# Mutating an antibody Fv against a bacterial BD-FAE-like domain

The starting design was an antibody Fv, modelled against a bacterial BD-FAE-like domain-containing protein. Every structure and binding outcome here was computed, not measured.

Target: MSYDIKVEDVEYIRHAGAPLLARLYRPQGTGPFPIMVELHGGAWCRSDRLADKVIHEPLARSGVIVAAPDWRQPPVAPYPASFQDIHYAIRWLKARANDLGSRPDMVGSMGN

Starting design: VH: EVQLVESGGGLVQPGGSLRLSCAASEFTVSEYAMSWVRQAPGKGLEWVSVIYITGRINYADSVKGRFTISRDNSKNTLYLQMNSLRAEDTGVYYCARSNLRRFDYWGQGTLVTVSS VL: DIQMTQSPSSLSASVGDRVTITCQASQDVTDDVNWYQQKPGKAPKLLIFDASLLHTGVPSRFSASGSGTDFTFTISSLQPEDIATYYCHQSYSESETFGQGTRLEIK

A model of the two together, with the target as the first chain:
């Protein structure tokens, strides 16, 4: 019970010409698969979309679309910029859930 | 390069049927939402139908009950079965790939003419 | 359905001119607006997505902005190859809609 996965980076927002990417770990199949927005990384200033790769791939192989967004962090931007970007990323993914092999009502988030 | 090639258009009388095909290359149709978009002569673009990765389908109200979108993953092909055709269905029918809510690749279209 | 209203319906401009096209949505569509170029006899081609982001390979003279209901598309310096009809497109709802198009000609 293991899906092949496709991993891709997508731009979900741009601030003053600087893109923010989300890494998507997408199980291959018809689904529907839930989308889990992974907000891992412990301290806000040390998190990026590449953190916790070791968790992302096994979860995706089990049939979950894992989305690991980047967000603005200090010192680049003070709180609450990170919170604003995370909320936008979740809404952005909900709007696109049908295009990803999911449904809008199957999008959730997870932290450490 | 991604390519989409439509076929199956032609002249048909009102009440008739046609089946359009869209053969895809350089990508797998089941990995994207796929849509049909049409354009009446001299007019703008009108979205017709979508089939999502999951197989869920939606239609424009103007075609609901008359048109059926489908795909055959073994042939990497999208279809539009058009029944009970009307004069207002006349136009060029484009196959389009949806990538995150935008149509990033389009075929060149196939002309459907519904006329007595 | 969400209506997308483009202005103007047609326009003529000279090579080198700045060209601006607007699009108004009948309700808030966030930034889920895309812009397409369609040259005569050809399929549409994606230029801009998510209101302001340039699709790969699109020249930098094309730009767009907007959010909510009001959207603007700009060609900073018109070139002869830009003769086309331009469409805005909302993908906010599953019932997607296009503007009526703006036909651009060279004087």
């Amino acid at each position: 019970m293991s899906y092949d996965i496709k991993v891709e980076d997508v731009e979900y927002i741009r601030h003053a010409g600087a893109p923010l990417l989300a890494r998507l770990y997408r199980p291959q199949g018809t689904g529907p698969f839930p989308i889990m927005v992974e907000l891992h990384g412990g301290a806000w200033c040390r998190s990026d979309r590449l953190a916790d790769k070791v968790i992302h791939e096994p979860l995706a192989r089990s049939g979950v679309i894992v989305a690991a967004p980047d967000w603005r962090q200090p010192p680049v931007a003070p709180y609450p910029a990170s919170f604003q970007d995370i909320h936008y990323a979740i809404r952005w993914l909900k709007a696109r859930a049908n295009d990803l092999g999911s449904r809008p009502d199957m999008v959730g988030s997870m932290g450490n | 390069e991604v390519q989409l090639v439509e076929s199956g258009g032609g002249l048909v009388q009102p009440g008739g049927s046609l089946r359009l095909s869209c053969a895809a290359s350089e990508f797998t149709v089941s990995e994207y939402a796929m849509s049909w978009v049409r354009q009446a002569p001299g007019k703008g673009l009108e979205w017709v139908s979508v089939i999502y990765i999951t197989g869920r389908i939606n239609y424009a109200d103007s075609v609901k009950g008359r048109f059926t979108i489908s795909r055959d993953n073994s042939k990497n092909t999208l279809y539009l079965q058009m029944n009970s055709l009307r004069a207002e269905d006349t136009g060029v029918y484009y196959c389009a790939r949806s990538n995150l809510r935008r149509f990033d690749y389009w075929g060149q279209g196939t002309l459907v003419t519904v006329s007595s | 359905d969400i209506q997308m209203t483009q202005s103007p319906s047609s326009l003529s401009a000279s090579v080198g001119d700045r060209v601006t096209i607007t699009c108004q949505a009948s309700q808030d569509v966030t930034d889920d607006v895309n812009w397409y170029q369609q040259k005569p006899g050809k399929a549409p081609k994606l230029l801009i997505f998510d209101a302001s982001l340039l699709h790969t390979g699109v020249p930098s003279r094309f730009s767009a902005s907007g959010s909510g209901t009001d959207f603007t598309f700009t060609i900073s310096s018109l070139q002869p190859e830009d003769i086309a009809t331009y469409y805005c497109h909302q993908s906010y709802s599953e019932s997607e809609t296009f503007g009526q198009g703006t036909r651009l000609e060279i004087k």

Binder residues carry the prefix H: (heavy chain) or L: (light chain), and target residues carry none. Numbering is sequential along each chain.

The Fv sat across a helical stretch of the target and the neighbouring strands. In CDR-H3, H:Ser98 and the backbones of H:Leu100 and H:Arg101 hydrogen-bonded to Asp99. CDR-H2 rested on Asn98 and the loop residues Pro32 and Gly101, while H:Glu31 formed a salt bridge with Lys6. From the light chain, L:Asp32 and L:Asp50 paired with Arg96, L:Asp31 hydrogen-bonded to Tyr88 and L:Glu94 to Asn98, and L:Leu53 lay against Glu11 and Arg14. This design was the first lead.

## Trial 1: H:Glu31 and H:Ile53

For leucine in place of both H:Glu31 and H:Ile53, the predicted change in binding was a large decrease. The variant could not be placed reliably on the target, so its contacts were unknown. Leucine could not keep the CDR-H1 salt bridge to Lys6, and its different branching may have fitted less well against Gly101. Either mutation could have been responsible, and neither was kept.

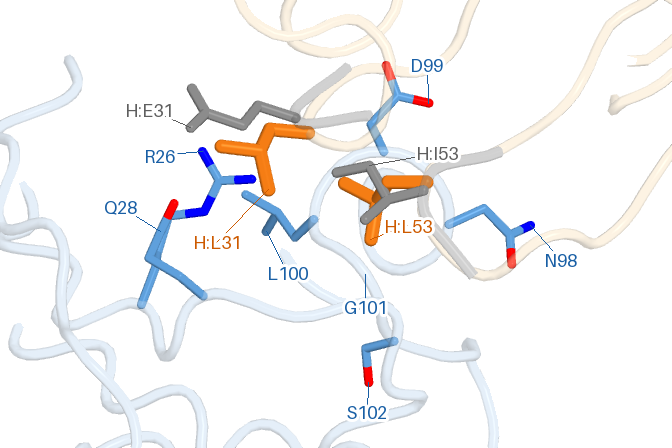
Leucines at H:31 and H:53, laid onto the earlier pose near Arg26, Leu100 and Gly101, with old side chains gray, new ones orange and target residues blue. Only one of the repeated predictions is pictured each time, with dashes for its possible hydrogen bonds; the description keeps to bonds found in a majority of the models.

## Trial 2: H:Leu100

In this binder, tyrosine in place of H:Leu100 sharply reduced predicted binding. The leucine had nestled among the target's Val10, Arg96 and Leu100, where strand met helix. No dependable pose emerged for the tyrosine. Its long ring and polar hydroxyl probably suited this largely nonpolar spot poorly, so leucine stayed.

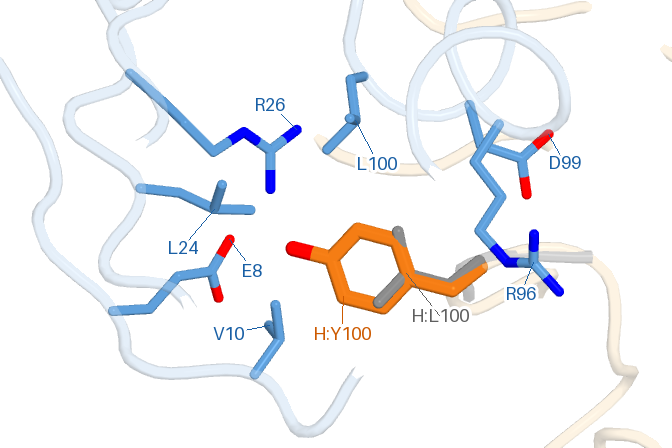
Tyrosine at H:100, overlaid on the earlier pose among the target's Val10, Arg96 and Leu100.

## Trial 3: H:Ile53 and L:Glu94

The modelled effect of leucine in place of H:Ile53 and histidine in place of L:Glu94 was strongly detrimental. The original residues had touched Gly101 and hydrogen-bonded to Asn98, but the variant's position was uncertain. Both trials with leucine at H:53 had fared badly, though never with that mutation alone. The pair was dropped.

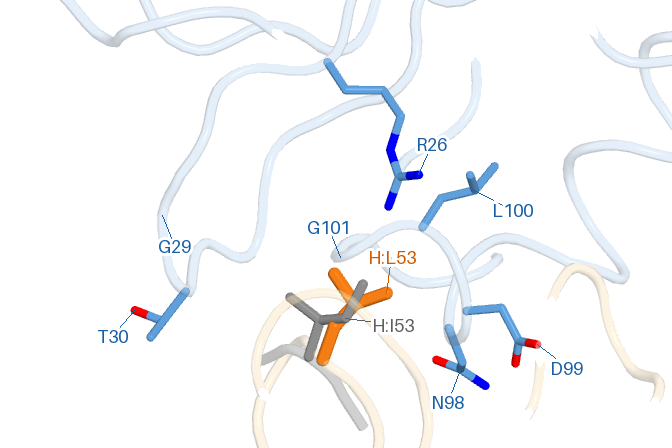
Leucine at H:53, overlaid on the earlier pose near Asn98, Leu100 and Gly101.

## Trial 4: H:Ser98 and H:Leu100

With leucine in place of H:Ser98 and threonine in place of H:Leu100, the binder was predicted to bind far less tightly, and no clear binding mode was found. The first mutation removed the hydroxyl that had bonded to Asp99, and the second offered less nonpolar surface to Val10 and its neighbours. Either could have loosened CDR-H3. The lead stood.

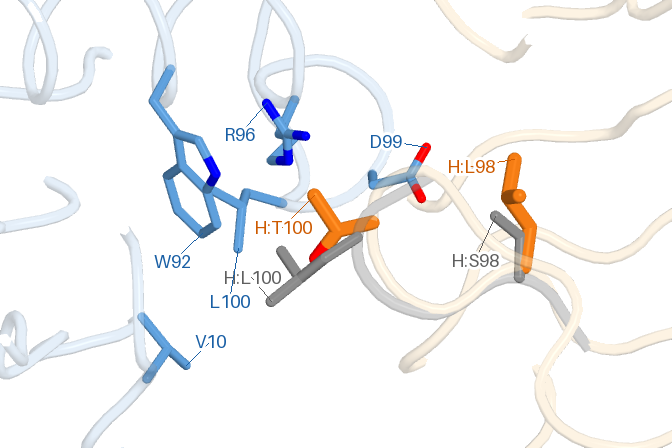
Leucine at H:98 and threonine at H:100, overlaid on the earlier pose beside Val10, Arg96 and Asp99.

## Trial 5: H:Leu100 and L:Asp31

Tyrosine in place of H:Leu100, with tryptophan in place of L:Asp31, had a highly unfavorable expected effect on affinity. The pose was unreliable. Tryptophan replaced the small CDR-L1 carboxylate that had bonded to Tyr88, but the tyrosine had already done badly alone. The trial showed only that tryptophan did not rescue it, and both were discarded.

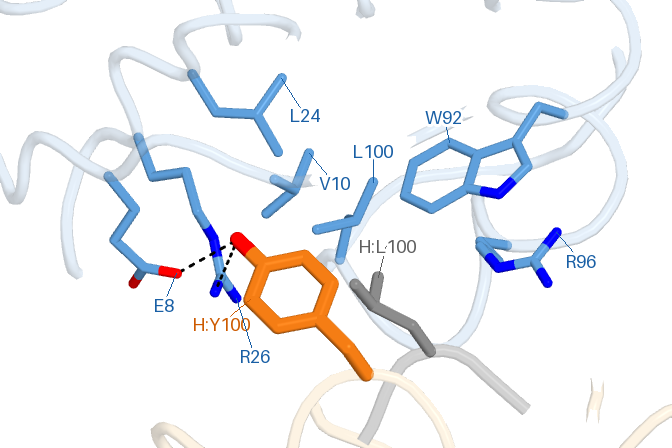
Tyrosine at H:100 with the target's Val10, Trp92, Arg96 and Leu100.

## Trial 6: L:Asp32 and L:Leu53

In silico, glutamate in place of L:Asp32 and phenylalanine in place of L:Leu53 greatly lowered affinity, leaving the docking in doubt. Both preserved the general chemistry but added size. The longer acid may have overshot Arg96, or the ring may have crowded Glu11 and Arg14. Neither was carried forward.

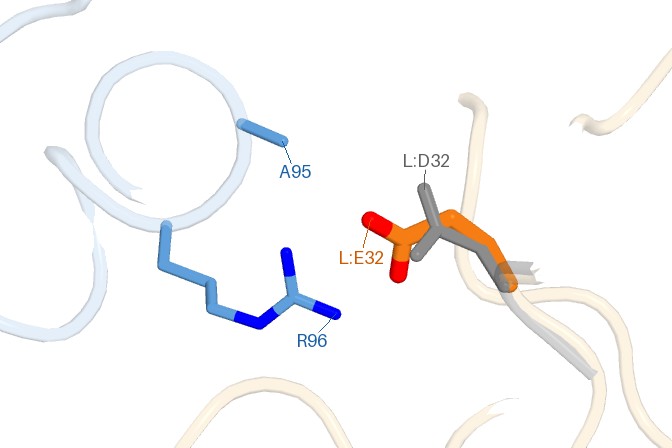
Glutamate at L:32, overlaid on the earlier pose beside Ala95 and Arg96.

## Trial 7: H:Tyr52

For glutamate in place of H:Tyr52, the computed change in binding was a steep decrease. The CDR-H2 ring had lain against Asn98, and the variant found no convincing position. Glutamate gave up that flat surface and brought negative charge near Asp99, both plausible costs. Tyrosine was retained.

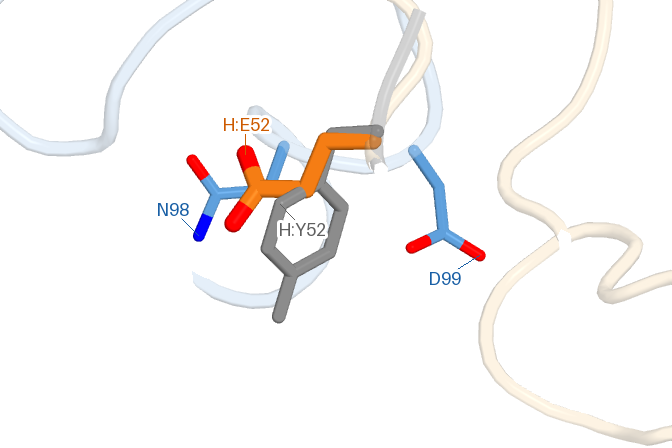
Glutamate at H:52, overlaid on the earlier pose beside Asn98 and Asp99.

## Trial 8: H:Arg101 and L:Leu53

Tyrosine in place of H:Arg101 and proline in place of L:Leu53 greatly reduced predicted binding. The arginine had lain along Ala95 and Arg96, and the leucine against the strand, but the new contacts could not be established. A rigid ring may have crowded the helix, or proline may have distorted CDR-L2. The lead was unchanged.

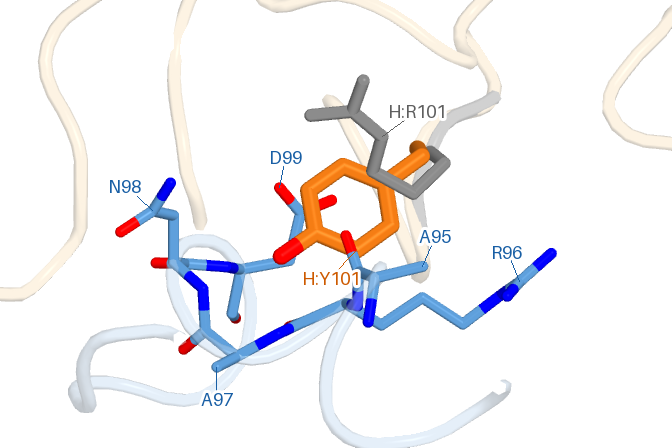
Tyrosine at H:101, overlaid on the earlier pose near Ala95, Arg96 and Asp99.

## Trial 9: H:Thr54 and H:Arg101

The predicted effect of leucine in place of H:Thr54 and phenylalanine in place of H:Arg101 was severely detrimental, with no trustworthy pose. The small threonine had fitted against Pro32 and Gly101, where leucine may have been too bulky. An aromatic at H:101 again featured in a poor result, but its share could not be separated. Both were set aside.

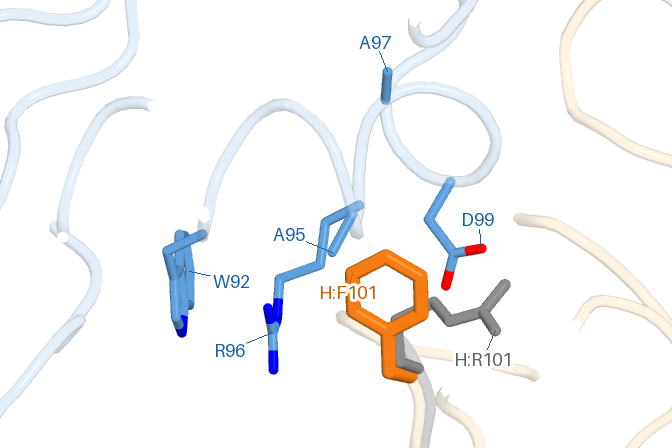
Phenylalanine at H:101, overlaid on the earlier pose near Trp92, Ala95 and Arg96.

## Trial 10: H:Tyr52 and L:Glu94

With proline in place of H:Tyr52 and glycine in place of L:Glu94, the modelled binder held the target much less tightly. Its placement was unresolved. The mutations removed the ring and the hydrogen-bonding group that had met Asn98, and either could also have altered the shape of its loop. Neither was adopted.

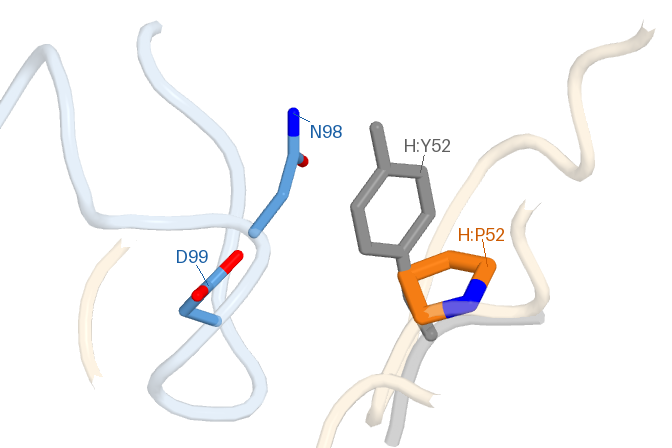
Proline at H:52, overlaid on the earlier pose beside Asn98 and Asp99.

## Trial 11: H:Ser98 and H:Leu100

Proline in place of H:Ser98, with phenylalanine in place of H:Leu100, was expected to be very damaging to affinity. The model gave no firm arrangement. Proline could not reproduce the serine's hydrogen bond to Asp99, and phenylalanine, like tyrosine, may have been the wrong shape for the space beside Val10. The lead remained.

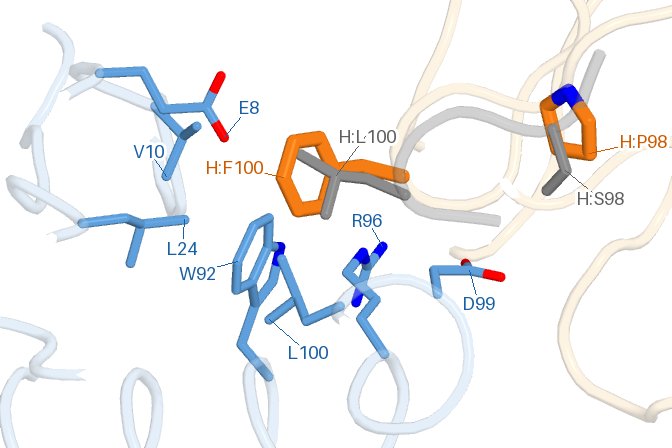
Proline at H:98 and phenylalanine at H:100 with the target's Val10, Arg96, Asp99 and Leu100.

## Trial 12: H:Tyr52

In silico, serine in place of H:Tyr52 lowered affinity substantially, and the complex was poorly defined. Serine offered a hydroxyl without adding charge, so repulsion was unlikely to be the whole story at this position. What glutamate, proline and serine all lacked was the aromatic ring against Asn98, suggesting that the ring mattered. Tyrosine stayed.

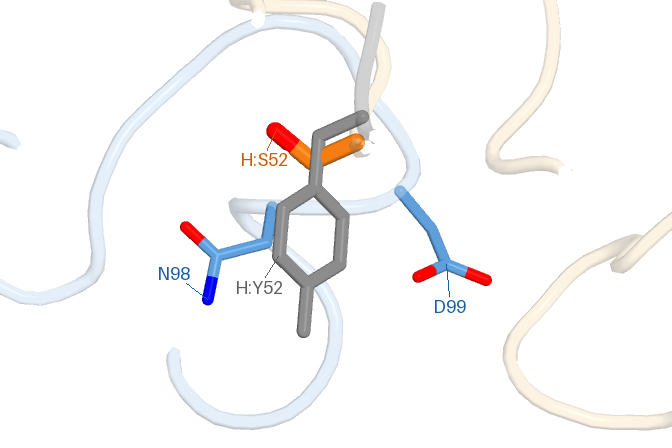
Serine at H:52, overlaid on the earlier pose beside Asn98 and Asp99.

## Trial 13: H:Leu100 and H:Arg101

For lysine in place of H:Leu100 and glutamine in place of H:Arg101, the predicted change in binding was a large drop. No credible pose was obtained. Lysine would have put a positive charge into the nonpolar contact beside Arg96, a plausible penalty, though the glutamine's part was unknown. Both were rejected.

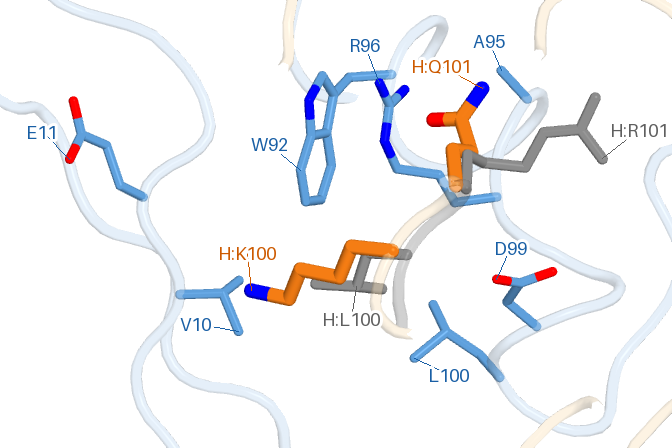
Lysine at H:100 and glutamine at H:101, overlaid on the earlier pose near Val10, Arg96 and Asp99.

## Trial 14: H:Arg101 and L:Glu96

Threonine in place of H:Arg101 and tyrosine in place of L:Glu96 boosted predicted binding. Threonine lost the arginine's contact with Ala95 but still rested on Arg96 and kept the backbone hydrogen bond to Asp99. In CDR-L3, the glutamate had made no consistent contact, and the tyrosine only grazed Asp99. Elsewhere, H:Arg56 came to lie against Arg103.

These contacts did not clearly explain the gain. Removing a positive charge near Arg96 or a negative one near Asp99 may have helped, although the earlier uncharged residues at H:101, with other partners, had brought no benefit. Both mutations entered the current lead.

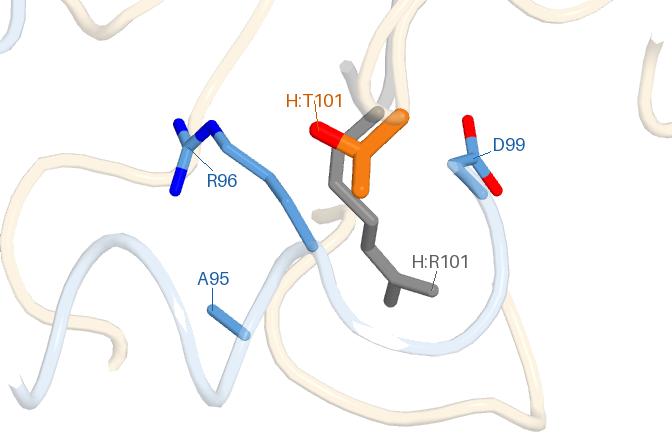
Threonine at H:101 with Ala95, Arg96 and Asp99.

## Trial 15: L:Thr30

The modelled effect of tyrosine in place of L:Thr30 was strongly favorable. The threonine in CDR-L1 had had no lasting contact with the target, whereas the tyrosine reached Arg91 on the helix. An aromatic ring suits arginine, offering a broad face to its aliphatic stem and charged tip.

L:Asp32 also gained a salt bridge to Arg91, H:Leu100 met Trp92, and H:Ile53 met the target's Leu100. This single mutation thus seemed to settle both chains more closely, and it joined the current lead.

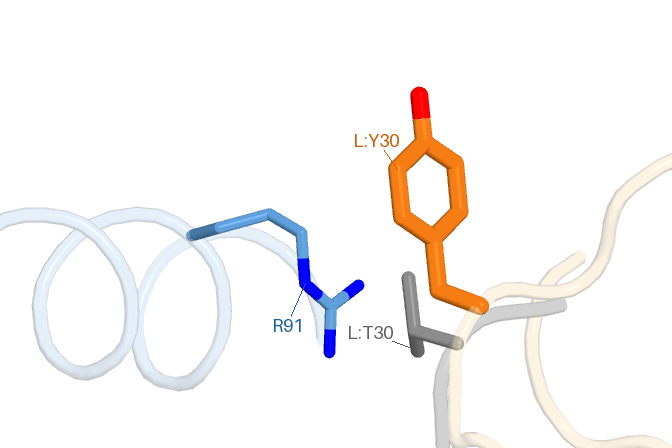
Tyrosine at L:30 with Arg91.

## Trial 16: H:Asn99 and L:Asp50

With tyrosine in place of H:Asn99 and threonine in place of L:Asp50, the binder was predicted to bind more tightly. The asparagine had only brushed Asp99, while the tyrosine lay against Glu8 on the strand and hydrogen-bonded to it. The aspartate had by then had a hydrogen bond to Trp92 as well as its salt bridge to Arg96. Threonine gave up the charge pairing but hydrogen-bonded to both.

L:Leu53 additionally reached Ile13, and H:Leu100 lost touch with Trp92. The new strand contacts may have outweighed the losses, but neither mutation was tested alone. Both were kept.

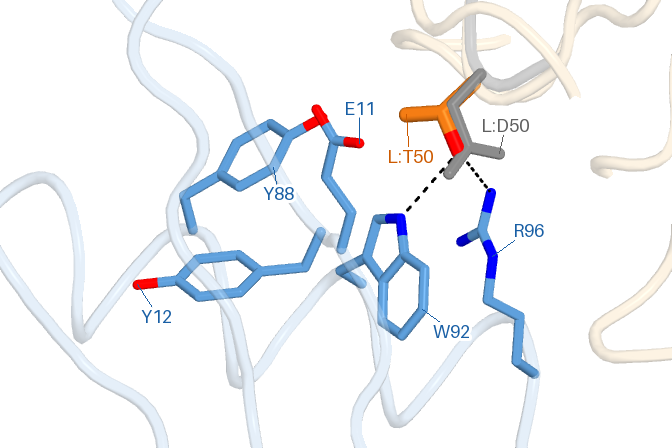
Threonine at L:50 with Tyr88, Trp92 and Arg96.

## The final design

The best design came from trial 16 and combined H:Tyr99, H:Thr101, L:Tyr30, L:Thr50 and L:Tyr96. It was predicted to bind far better than the start, with a confidently modelled interface.

Final design: VH: EVQLVESGGGLVQPGGSLRLSCAASEFTVSEYAMSWVRQAPGKGLEWVSVIYITGRINYADSVKGRFTISRDNSKNTLYLQMNSLRAEDTGVYYCARSYLTRFDYWGQGTLVTVSS VL: DIQMTQSPSSLSASVGDRVTITCQASQDVYDDVNWYQQKPGKAPKLLIFTASLLHTGVPSRFSASGSGTDFTFTISSLQPEDIATYYCHQSYSESYTFGQGTRLEIK

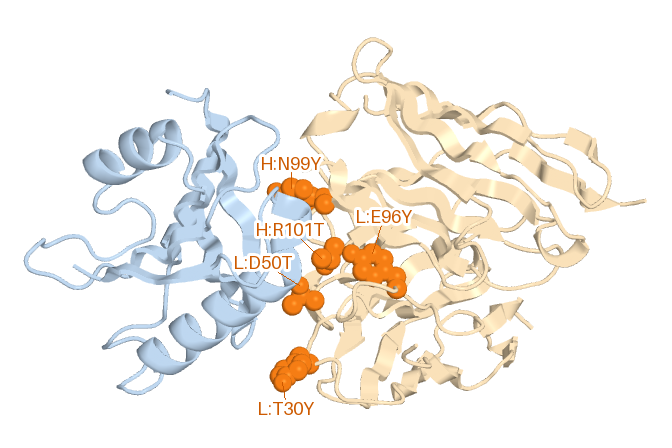
The whole final complex, with the target pale blue, the binder pale orange and side chains that differ from the start as orange spheres.

## What this target wants from a binder

The predictions favored a binder centred on the helical stretch from Tyr88 to Leu100. Asp99 took hydrogen bonds from serine at H:98 and the CDR-H3 backbone, while leucine at H:100 filled the space among the target's Val10, Arg96 and Leu100. Asn98 favored an aromatic ring at H:52, with polar partners at H:56 and L:94. The clearest gain came from tyrosine at L:30 against Arg91, beside an aspartate at L:32 that paired with both Arg91 and Arg96.

Evidence from paired mutations was less direct. It favored small polar threonines at H:101 and L:50 around Arg96, a tyrosine at H:99 long enough to reach Glu8, and tyrosine at L:96. It also supported keeping the acids at H:31 and L:31, isoleucine and threonine at H:53 and H:54, and leucine at L:53.

The predictions argued most directly against losing the ring at H:52 or putting tyrosine at H:100. Every other replacement of H:Leu100, every proline and both aromatics at H:101 also appeared only in poor variants, though always with a second mutation. Overall, the predictions favored preserving the snug core and extending aromatic side chains from positions that had made little contact.